The target is a ParB/Sulfiredoxin domain-containing protein from unclassified Kyanoviridae, possibly a single domain of it. Its site combines a largely hydrophobic patch around a helical tryptophan with a polar stretch where a loop enters another helix.

Target sequence: MMKILDKVTWINPNLCDPPHKVTHLEKFLELCDMFYTIGWDISKPPLLGYPIYKKIQLISGSHRWAAAVRANIKIPVIIYSYEQIYEIWGSDTWLLILDTAKNIKYN

Starting antibody Fv: VH: EVQLLESGGGLVQPGGSLRLSCAVSGITGSRFPVNWVRQAPGKGLEWIGIILVNGETEYATWAKGRFTISRDNSKNTVYLQMNSLRAEDTAVYYCARLDSGFLRFFPLDLWGQGTLVTVSS VL: DIQMTQSPSSVSASVGDRVTITCQSSPSSDDLSVSWYQQKPGKAPKLLIYEASNLQSGVPSRFSGSGSGTDFTLTISSLQPEDFATYYCGGFYIYYFVQTFGGGTKVEIK

A model of the two together, with the target as the first chain:
């Protein structure tokens, strides 16, 4: 499969780790207000992430994640496999991660 | 050491076509996304488009329909096909690697030397 | 849709001066990764700063970056002769794989 478009999964934001700290207070507060009143903004793209141990590492959306945690709402995430990441993005880093994951299968 | 080298530039008449190549050397195991960026004489950098490892592309709005990016991973080469060329397309054309390690930062961390395209009658 | 507005377009400065260059994105995006590039005449751009504030390997510590949201700054704390060049901010929007550049800032000897 040269391209796989995974479906969006709505998950508890506490099962995710953000990519970086919240750095824009006004943006965060605006998102909190919106999420408290109308929930997640489905006009915006879902968050992107990949599995690591028992959590999802997000690659985007730190402020939306933090606001969702505060508002206690689920978040839509597209969860990539390591193979999908390597097929799209390449790099020696992801090749090494794939090789390591294959070797872990015996655990 | 990974290096990028553009080629295929030169003089072309208005309305003509030209295909640029971006050869990737020093790679043995993996690939990366490649961007095309141009710079007209005395002007700033202008993004043209990107090709991902799986061959998916995105373009600047002004480039859609006239410019096409493709890749041949067996040859470690990325191409920019330029059609219906106009005088304003005269520029140095660069290819650049998008660094996607750990999917966190995405800078253009490696650039080729550039190849000059001149569109003139 | 993302625009990077860079200012000033040029700076006239002396060796030892502190130089500050700003870049403003419109709109603000949680998913915008900002980098700074140096370009000398006749050469390709060179990455200086990635993710707004991280110094690329081999770049002198007099270069620093800051900012988030919509406002980003490149600072050269004490200008050196080799720093006379043109500087660009660049932004990458991961969701749509879109790259954009500021208009550039030429740093010239006074």
């Amino acid at each position: 499969m040269m391209k796989i478009l995974d479906k969006v999964t709505w998950i508890n934001p506490n099962l995710c780790d953000p990519p970086h700290k919240v750095t824009h207070l006004e943006k965060f507060l605006e998102l909190c207000d919106m999420f408290y009143t109308i929930g997640w903004d489905i006009s915006k793209p879902p968050l992107l992430g990949y599995p690591i141990y028992k959590k999802i590492q997000l690659i985007s959306g730190s402020h939306r994640w933090a606001a969702a945690v505060r508002a206690n709402i689920k978040i839509p995430v597209i969860i990539y496999s390591y193979e999908q990441i390597y097929e799209i993005w390449g790099s020696d880093t992801w090749l090494l991660i794939l090789d390591t994951a294959k070797n872990i299968k015996y655990n | 050491e990974v290096q990028l080298l553009e080629s295929g530039g030169g003089l072309v008449q208005p309305g003509g076509s030209l295909r640029l190549s971006c050869a990737v050397s020093g790679i043995t195991g993996s690939r990366f996304p490649v961007n095309w960026v141009r710079q007209a004489p005395g002007k700033g950098l202008e993004w043209i488009g990107i090709i991902l490892v799986n061959g998916e592309t995105e373009y600047a709005t002004w480039a859609k329909g006239r410019f096409t990016i493709s890749r041949d991973n067996s040859k470690n080469t990325v191409y920019l096909q330029m059609n219906s060329l106009r005088a304003e397309d005269t520029a140095v054309y660069y290819c650049a690697r998008l660094d996607s390690g750990f999917l966190r930062f995405f800078p253009l961390d490696l650039w080729g030397q550039g190849t000059l395209v001149t569109v003139s009658s | 849709d993302i625009q990077m507005t860079q200012s000033p377009s040029s700076v006239s400065a002396s060796v030892g001066d502190r130089v500050t260059i700003t870049c403003q994105s419109s709109p603000s995006s949680d998913d915008l990764s900002v980098s700074w590039y140096q370009q000398k005449p006749g050469k390709a751009p060179k990455l200086l700063i990635y993710e707004a504030s991280n110094l690329q390997s081999g770049v002198p510590s007099r270069f620093s970056g800051s900012g988030s949201g919509t406002d980003f700054t490149l600072t050269i704390s004490s200008l050196q002769p080799e720093d006379f060049a043109t500087y660009y901010c660049g932004g990458f929007y991961i969701y749509y794989f879109v790259q954009t550049f500021g208009g550039g800032t030429k740093v010239e000897i006074k």

All structures and binding effects here come from computation, and none has been checked by experiment. Numbering is sequential along each chain. Each variant is compared with the parent, the best design up to that point.

The first variant combines heavy-chain Phe102Tyr with light-chain Asp31Val. The phenylalanine rests on target Thr93, while the aspartate contacts Ser60, hydrogen-bonds to the Gly61 backbone and pairs with Arg64. Predicted binding is reduced. No reliable pose emerges, though valine's inability to hydrogen-bond through its side chain may contribute.

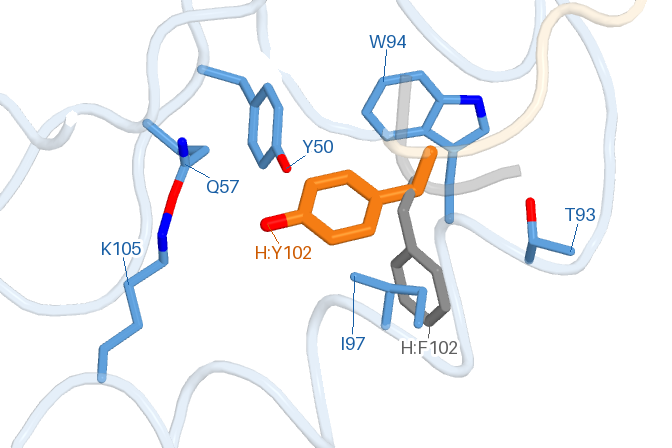
Heavy-chain Phe102Tyr is shown near target Thr93, Trp94 and Ile97, with the old side chain gray, the new one orange and target residues blue. These views use one predicted model apiece and draw its polar contacts as dashes; the text goes by what most predictions agree on, which may be fewer bonds.

Heavy-chain Val53Ile and Leu103Val alter a valine lying against target Glu87, Ile88 and Trp89, and a leucine touching Ile59, Ile85, Trp89 and Trp94. The modelled interaction gets much weaker. Its geometry is uncertain, but the isoleucine may crowd the helix, or the shortened leucine site may leave a gap.

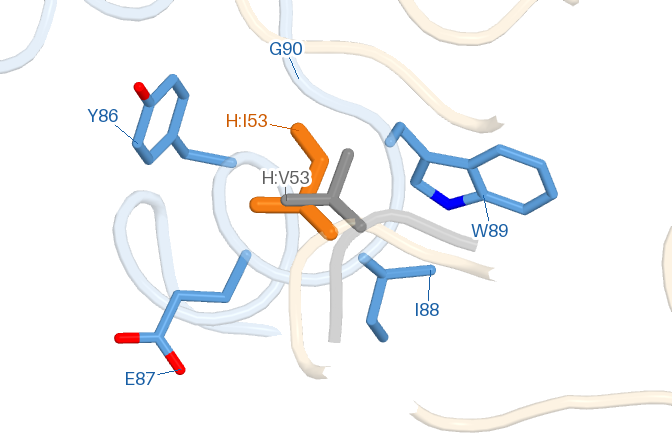
Heavy-chain Val53Ile appears beside target Glu87, Ile88 and Trp89.

Heavy-chain Val53Ala and Phe102Gly trim that same valine and remove the ring on target Thr93. The pair is computed to be favorable and becomes the parent. Alanine keeps the backbone hydrogen bond to target Ile88 and the Trp89 contact, glycine only skims the surface, and heavy-chain Ser100 gains a hydrogen bond to target Thr93. Less bulk may let the loops settle better, despite lost bonds to target Ser91 and Asp92.

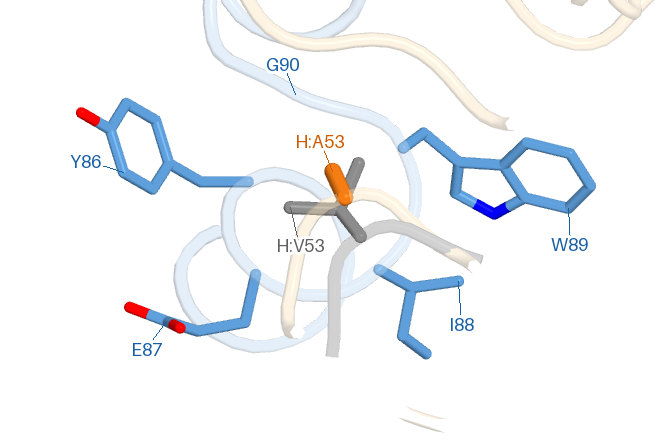
Heavy-chain Val53Ala appears beside target Glu87, Ile88 and Trp89.

Heavy-chain Phe32Tyr and light-chain Phe92Asp replace rings that graze target Trp89. A large predicted loss follows. There is no dependable pose, but a carboxylate beside the hydrophobic patch could be costly to strip of water.

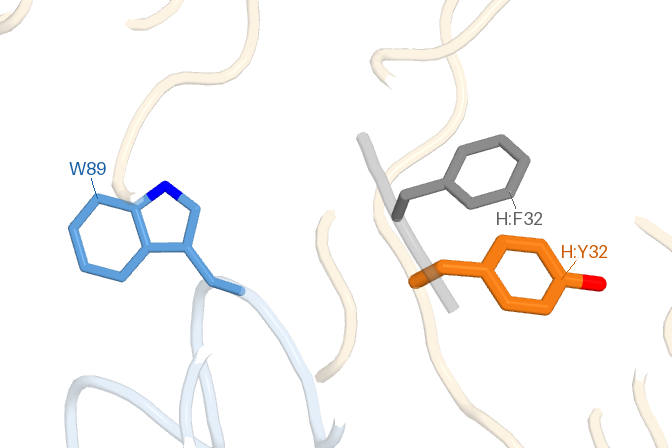
Heavy-chain Phe32Tyr is drawn with target Trp89.

Light-chain Pro27Gln and Tyr95Val change a proline without lasting contacts and a tyrosine covering target Pro45, Pro46 and Leu48. This variant underperforms in silico. Glutamine finds no partner and valine misses Pro46, suggesting that it is too small for this surface. Polar contacts elsewhere also disappear.

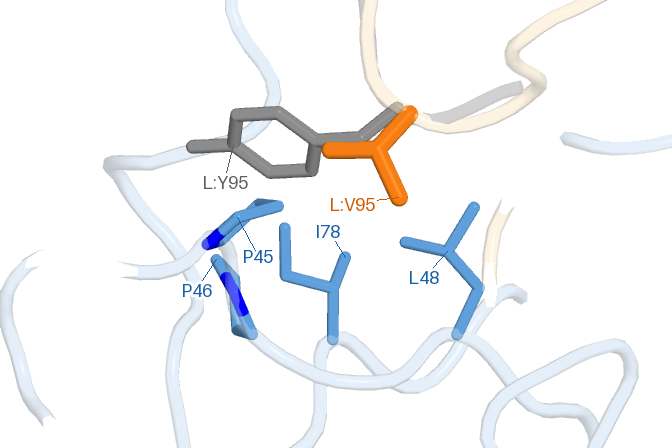
Light-chain Tyr95Val is shown with target Pro45, Pro46 and Leu48.

Next come heavy-chain Arg31Phe, at the fringe of target Trp89 to Ser91, and light-chain Phe97Val, whose original ring contacts target Met1, Ile88 and Trp89. The modelled interaction gets weaker. The new phenylalanine stays peripheral and valine meets only target Met2, so lost packing against the helix may be responsible.

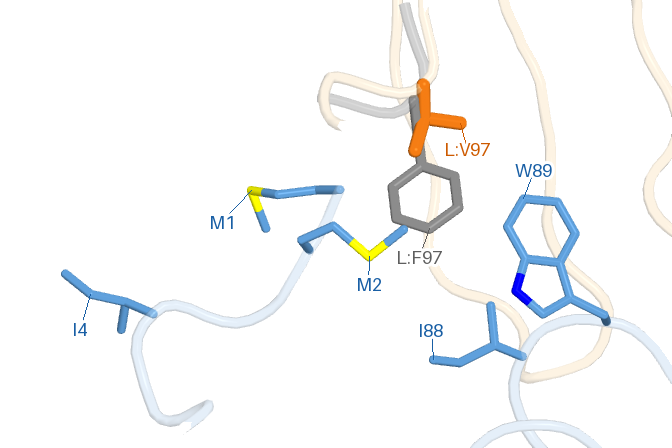
Light-chain Phe97Val is shown with target Met1, Met2, Ile88 and Trp89.

Heavy-chain Leu52Met replaces a leucine on target Met1, while light-chain Phe97Arg replaces the ring on Met1, Ile88 and Trp89. Predicted binding is improved, and both are carried forward. Methionine lies against target Ile88 and Trp89, whereas arginine only brushes Tyr80 and Ile88. The flexible methionine may take over the ring's packing. The gain comes even though light-chain Asp31 loses its salt bridge to target Arg64.

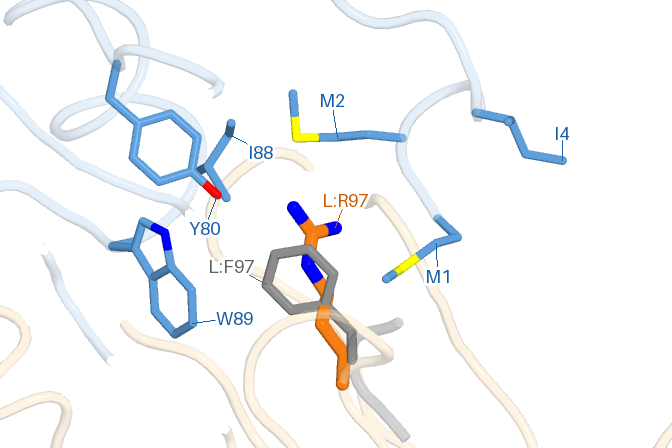
Light-chain Phe97Arg is shown with target Met1, Tyr80, Ile88 and Trp89.

Heavy-chain Asn54Lys and light-chain Tyr96Met change an asparagine against target Glu87 and Ile88 and a tyrosine on Pro45. They are computed to be strongly unfavorable. Lysine retains the backbone bond to Glu87 but leaves Ile88, and methionine moves to target Met1. Light-chain Asp30 also loses hydrogen bonds to target Ser62 and His63, so the cost may be spread across the interface.

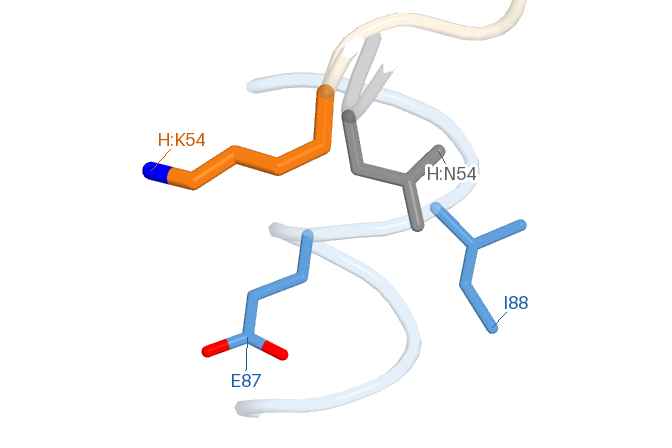
Heavy-chain Asn54Lys appears with target Glu87 and Ile88.

Heavy-chain Gly101Tyr adds a ring near target Leu96. Its companion, light-chain Asp30Asn, neutralizes a residue that hydrogen-bonds to the backbone of target Ser62, His63 and Arg64. The result is a predicted loss. Tyrosine gains packing on target Asp92 and Leu96, but asparagine abandons those backbone bonds for one to Lys27. A carboxylate suits the exposed NH groups at the start of a helix, which may matter more than the added packing.

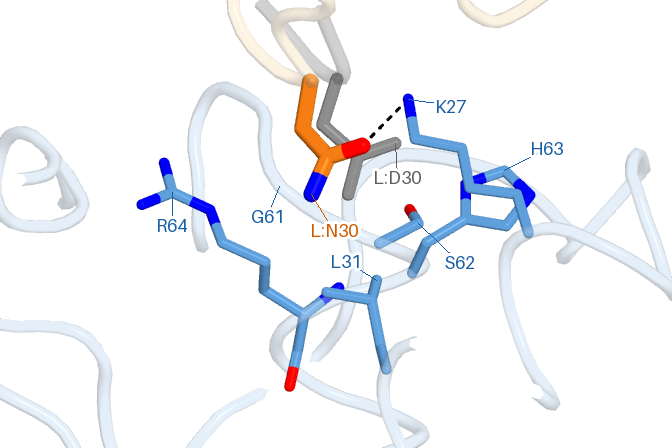
Light-chain Asp30Asn is drawn with target Lys27 and Gly61 to Arg64.

Heavy-chain Glu58Leu changes a residue with no stable partner, and light-chain Tyr95Leu replaces the ring over target Pro45, Pro46 and Leu48. Predicted binding is sharply reduced. The heavy-chain leucine hardly reaches target Met1, and the light-chain one trades Pro46 for Leu47. An aliphatic group may be a poor substitute for an aromatic face against prolines.

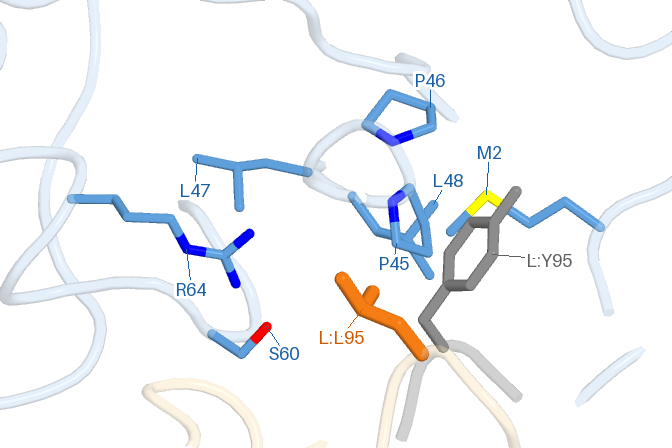
Light-chain Tyr95Leu is shown with target Pro45 to Leu48.

Heavy-chain Gly102Arg, at a position skimming target Tyr50, Thr93, Leu96 and Ile97, is paired with light-chain Tyr95Lys over the same prolines. The variant underperforms badly in silico. Arginine merely grazes target Leu96, and lysine keeps only Leu48. Both charges seem ill suited to these mostly nonpolar surfaces, even with the salt bridge to target Arg64 restored.

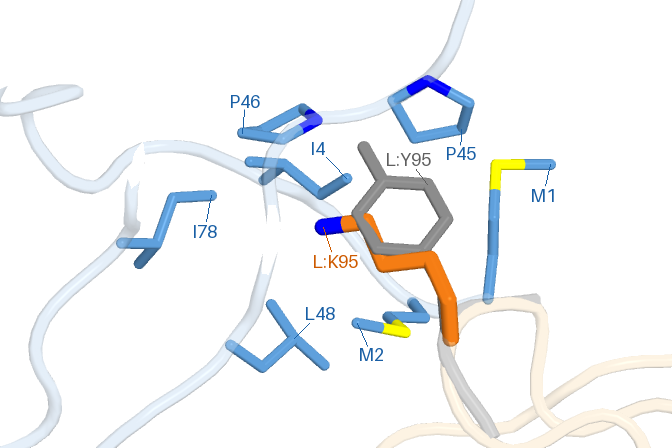
Light-chain Tyr95Lys is shown with target Pro45, Pro46 and Leu48.

Heavy-chain Arg31Lys and Phe106Tyr affect an arginine loosely near target Tyr86 and Trp89 to Ser91, and a ring on Ile59 and Trp89. Predicted binding is essentially unchanged, and the parent stays. Lysine remains peripheral, while tyrosine keeps Trp89 but not Ile59. These conservative replacements probably preserve enough of the original chemistry.

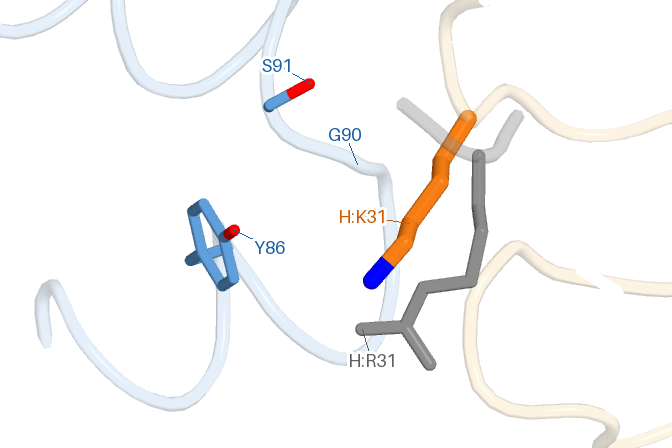
Heavy-chain Arg31Lys appears with target Tyr86, Gly90 and Ser91.

Heavy-chain Arg31Gly and Phe32Gly remove that arginine and a ring in slight contact with target Trp89. The modelled interaction gets stronger, making this the parent. The glycines touch little, but neighboring heavy-chain Ser30 gains hydrogen bonds with target Ser91. A smaller, more flexible loop may approach the helix more easily.

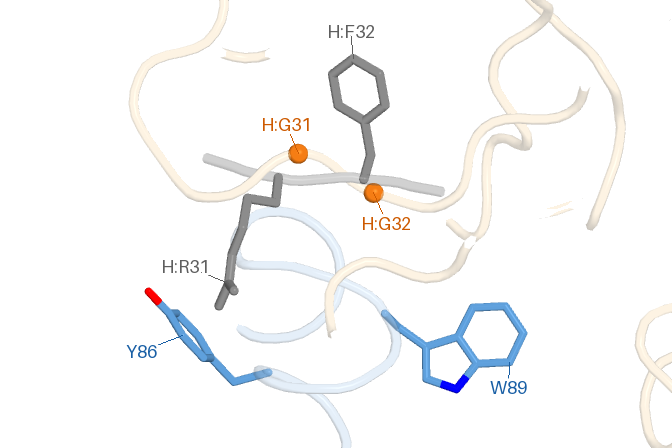
Heavy-chain Arg31Gly and Phe32Gly are drawn with target Tyr86 and Trp89.

Heavy-chain Gly31Val and light-chain Phe92Gly alter residues that lightly touch target Gly90 and Trp89, respectively. The combination is computed to be unfavorable. Neither new residue holds a contact, heavy-chain Ser100 loses its bond to target Thr93, and heavy-chain Phe106 leaves target Ile59. The replaced residues may help by shaping nearby loops.

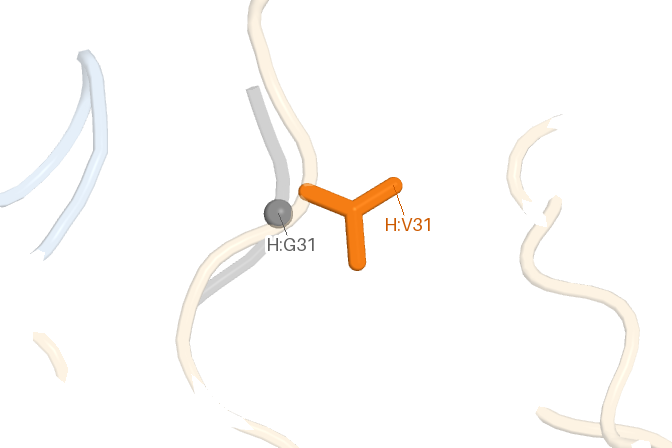
Heavy-chain Gly31Val is shown with no target residue close enough to draw.

Heavy-chain Glu58Tyr and Gly101Ser change marginal contacts with target Lys3 and Leu96. Predicted binding is reduced. Tyrosine has no steady partner, serine brushes target Thr93 and Leu96, and hydrogen bonds are gained elsewhere, so the contacts do not explain the result.

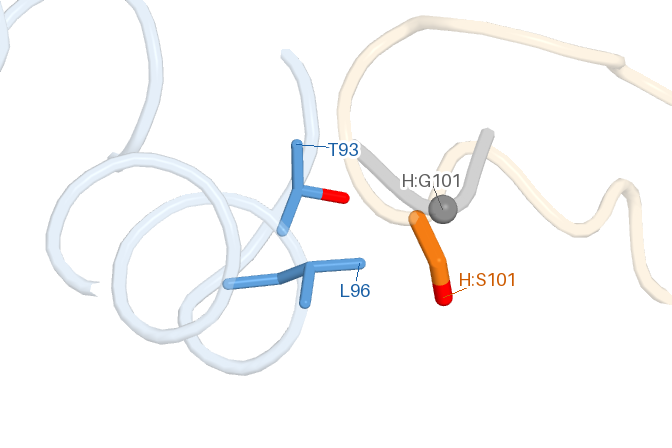
Heavy-chain Gly101Ser appears with target Thr93 and Leu96.

Heavy-chain Leu103Lys and Phe106Thr replace a leucine nestled among target Tyr50, Ile59, Ile85, Trp89 and Thr93, and the ring on Ile59 and Trp89. The predicted loss is large. Lysine just reaches target Ile97, threonine makes no lasting contact, and heavy-chain Ser100 loses its hold on target Trp89 and Thr93. The likely cause is the removal of hydrophobic packing at the center of the interface.

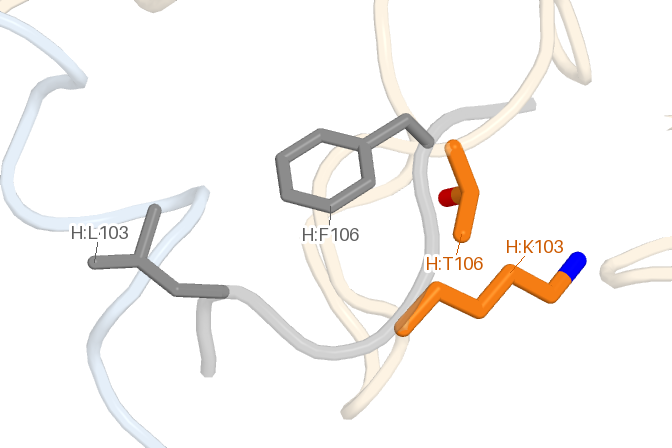
Heavy-chain Leu103Lys and Phe106Thr are shown with the old binder laid onto the new pose and no target residue near enough to draw.

Heavy-chain Ser100Val changes the serine contacting target Trp89 and Thr93, and light-chain Asp30Lys reverses the charge facing target Gly61 to Arg64. The modelled interaction gets far weaker. No trustworthy pose results, but neither new side chain can accept a hydrogen bond, and lysine may be repelled by the helix start and Arg64.

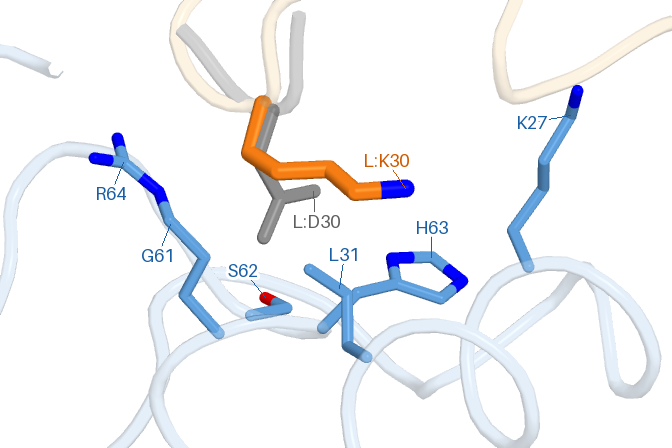
Light-chain Asp30Lys is laid onto the parent's pose, with target Lys27 and Gly61 to Arg64.

Heavy-chain Ser30Ile and light-chain Ile94Leu replace a serine hydrogen-bonded to target Ser91 and an isoleucine on Ile59. In silico, the variant underperforms. The new isoleucine keeps only the bonds made by its backbone, while leucine adds target Leu48 and Trp89. Light-chain Tyr95 loses target Leu48 and heavy-chain Ser100 loses its bond to target Thr93, so the extra packing may displace more useful contacts.

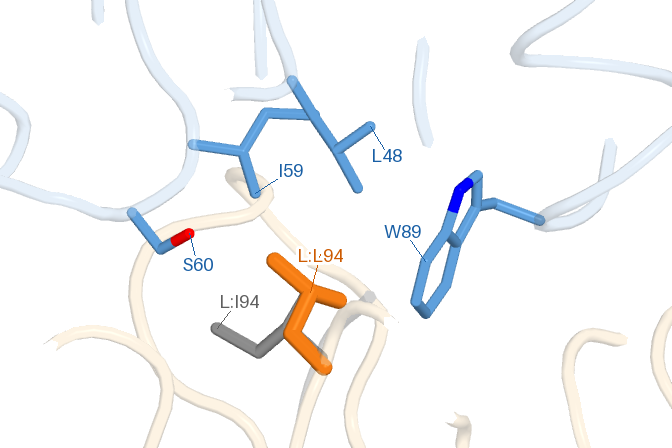
Light-chain Ile94Leu is drawn with target Leu48, Ile59 and Trp89.

The best design carries heavy-chain Arg31Gly, Phe32Gly, Leu52Met, Val53Ala and Phe102Gly with light-chain Phe97Arg. It far outperforms the start in silico, and its interface is modelled with confidence.

Final sequence: VH: EVQLLESGGGLVQPGGSLRLSCAVSGITGSGGPVNWVRQAPGKGLEWIGIIMANGETEYATWAKGRFTISRDNSKNTVYLQMNSLRAEDTAVYYCARLDSGGLRFFPLDLWGQGTLVTVSS VL: DIQMTQSPSSVSASVGDRVTITCQSSPSSDDLSVSWYQQKPGKAPKLLIYEASNLQSGVPSRFSGSGSGTDFTLTISSLQPEDFATYYCGGFYIYYRVQTFGGGTKVEIK

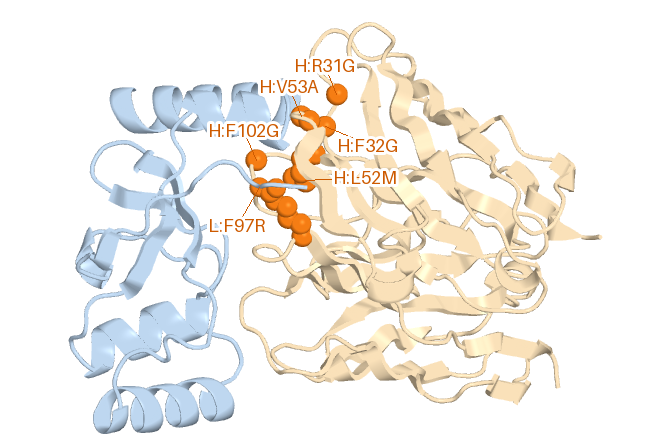
The final complex shows the target in pale blue and the binder in pale orange, with side chains that differ from the start as orange spheres.

Because the replacements come in pairs, preferences at single positions are inferences. The predictions favor hydrophobic cover for target Trp89 and nearby Ile59, Ile85 and Ile88, supplied by heavy-chain Pro33, Met52, Ala53, Leu103 and an aromatic residue at 106. Around this patch, heavy-chain Ala53 and Asn54 bond backbone to backbone with target Ile88 and Glu87, while the small, polar heavy-chain Ser30 and Ser100 bond to target Ser91 and Thr93. Glycine suits heavy-chain positions 31, 32 and 102, where it seems to make room for these neighbors.

On the light chain, the predictions favor aspartate at 30 against the backbone of target Ser62 to Arg64, and tyrosine at 95 over target Pro45, Pro46 and Leu48. They argue against neutralizing or reversing that aspartate, exchanging that ring for an aliphatic or charged side chain, putting charge into the center of the hydrophobic patch, or adding packing at the expense of existing hydrogen bonds.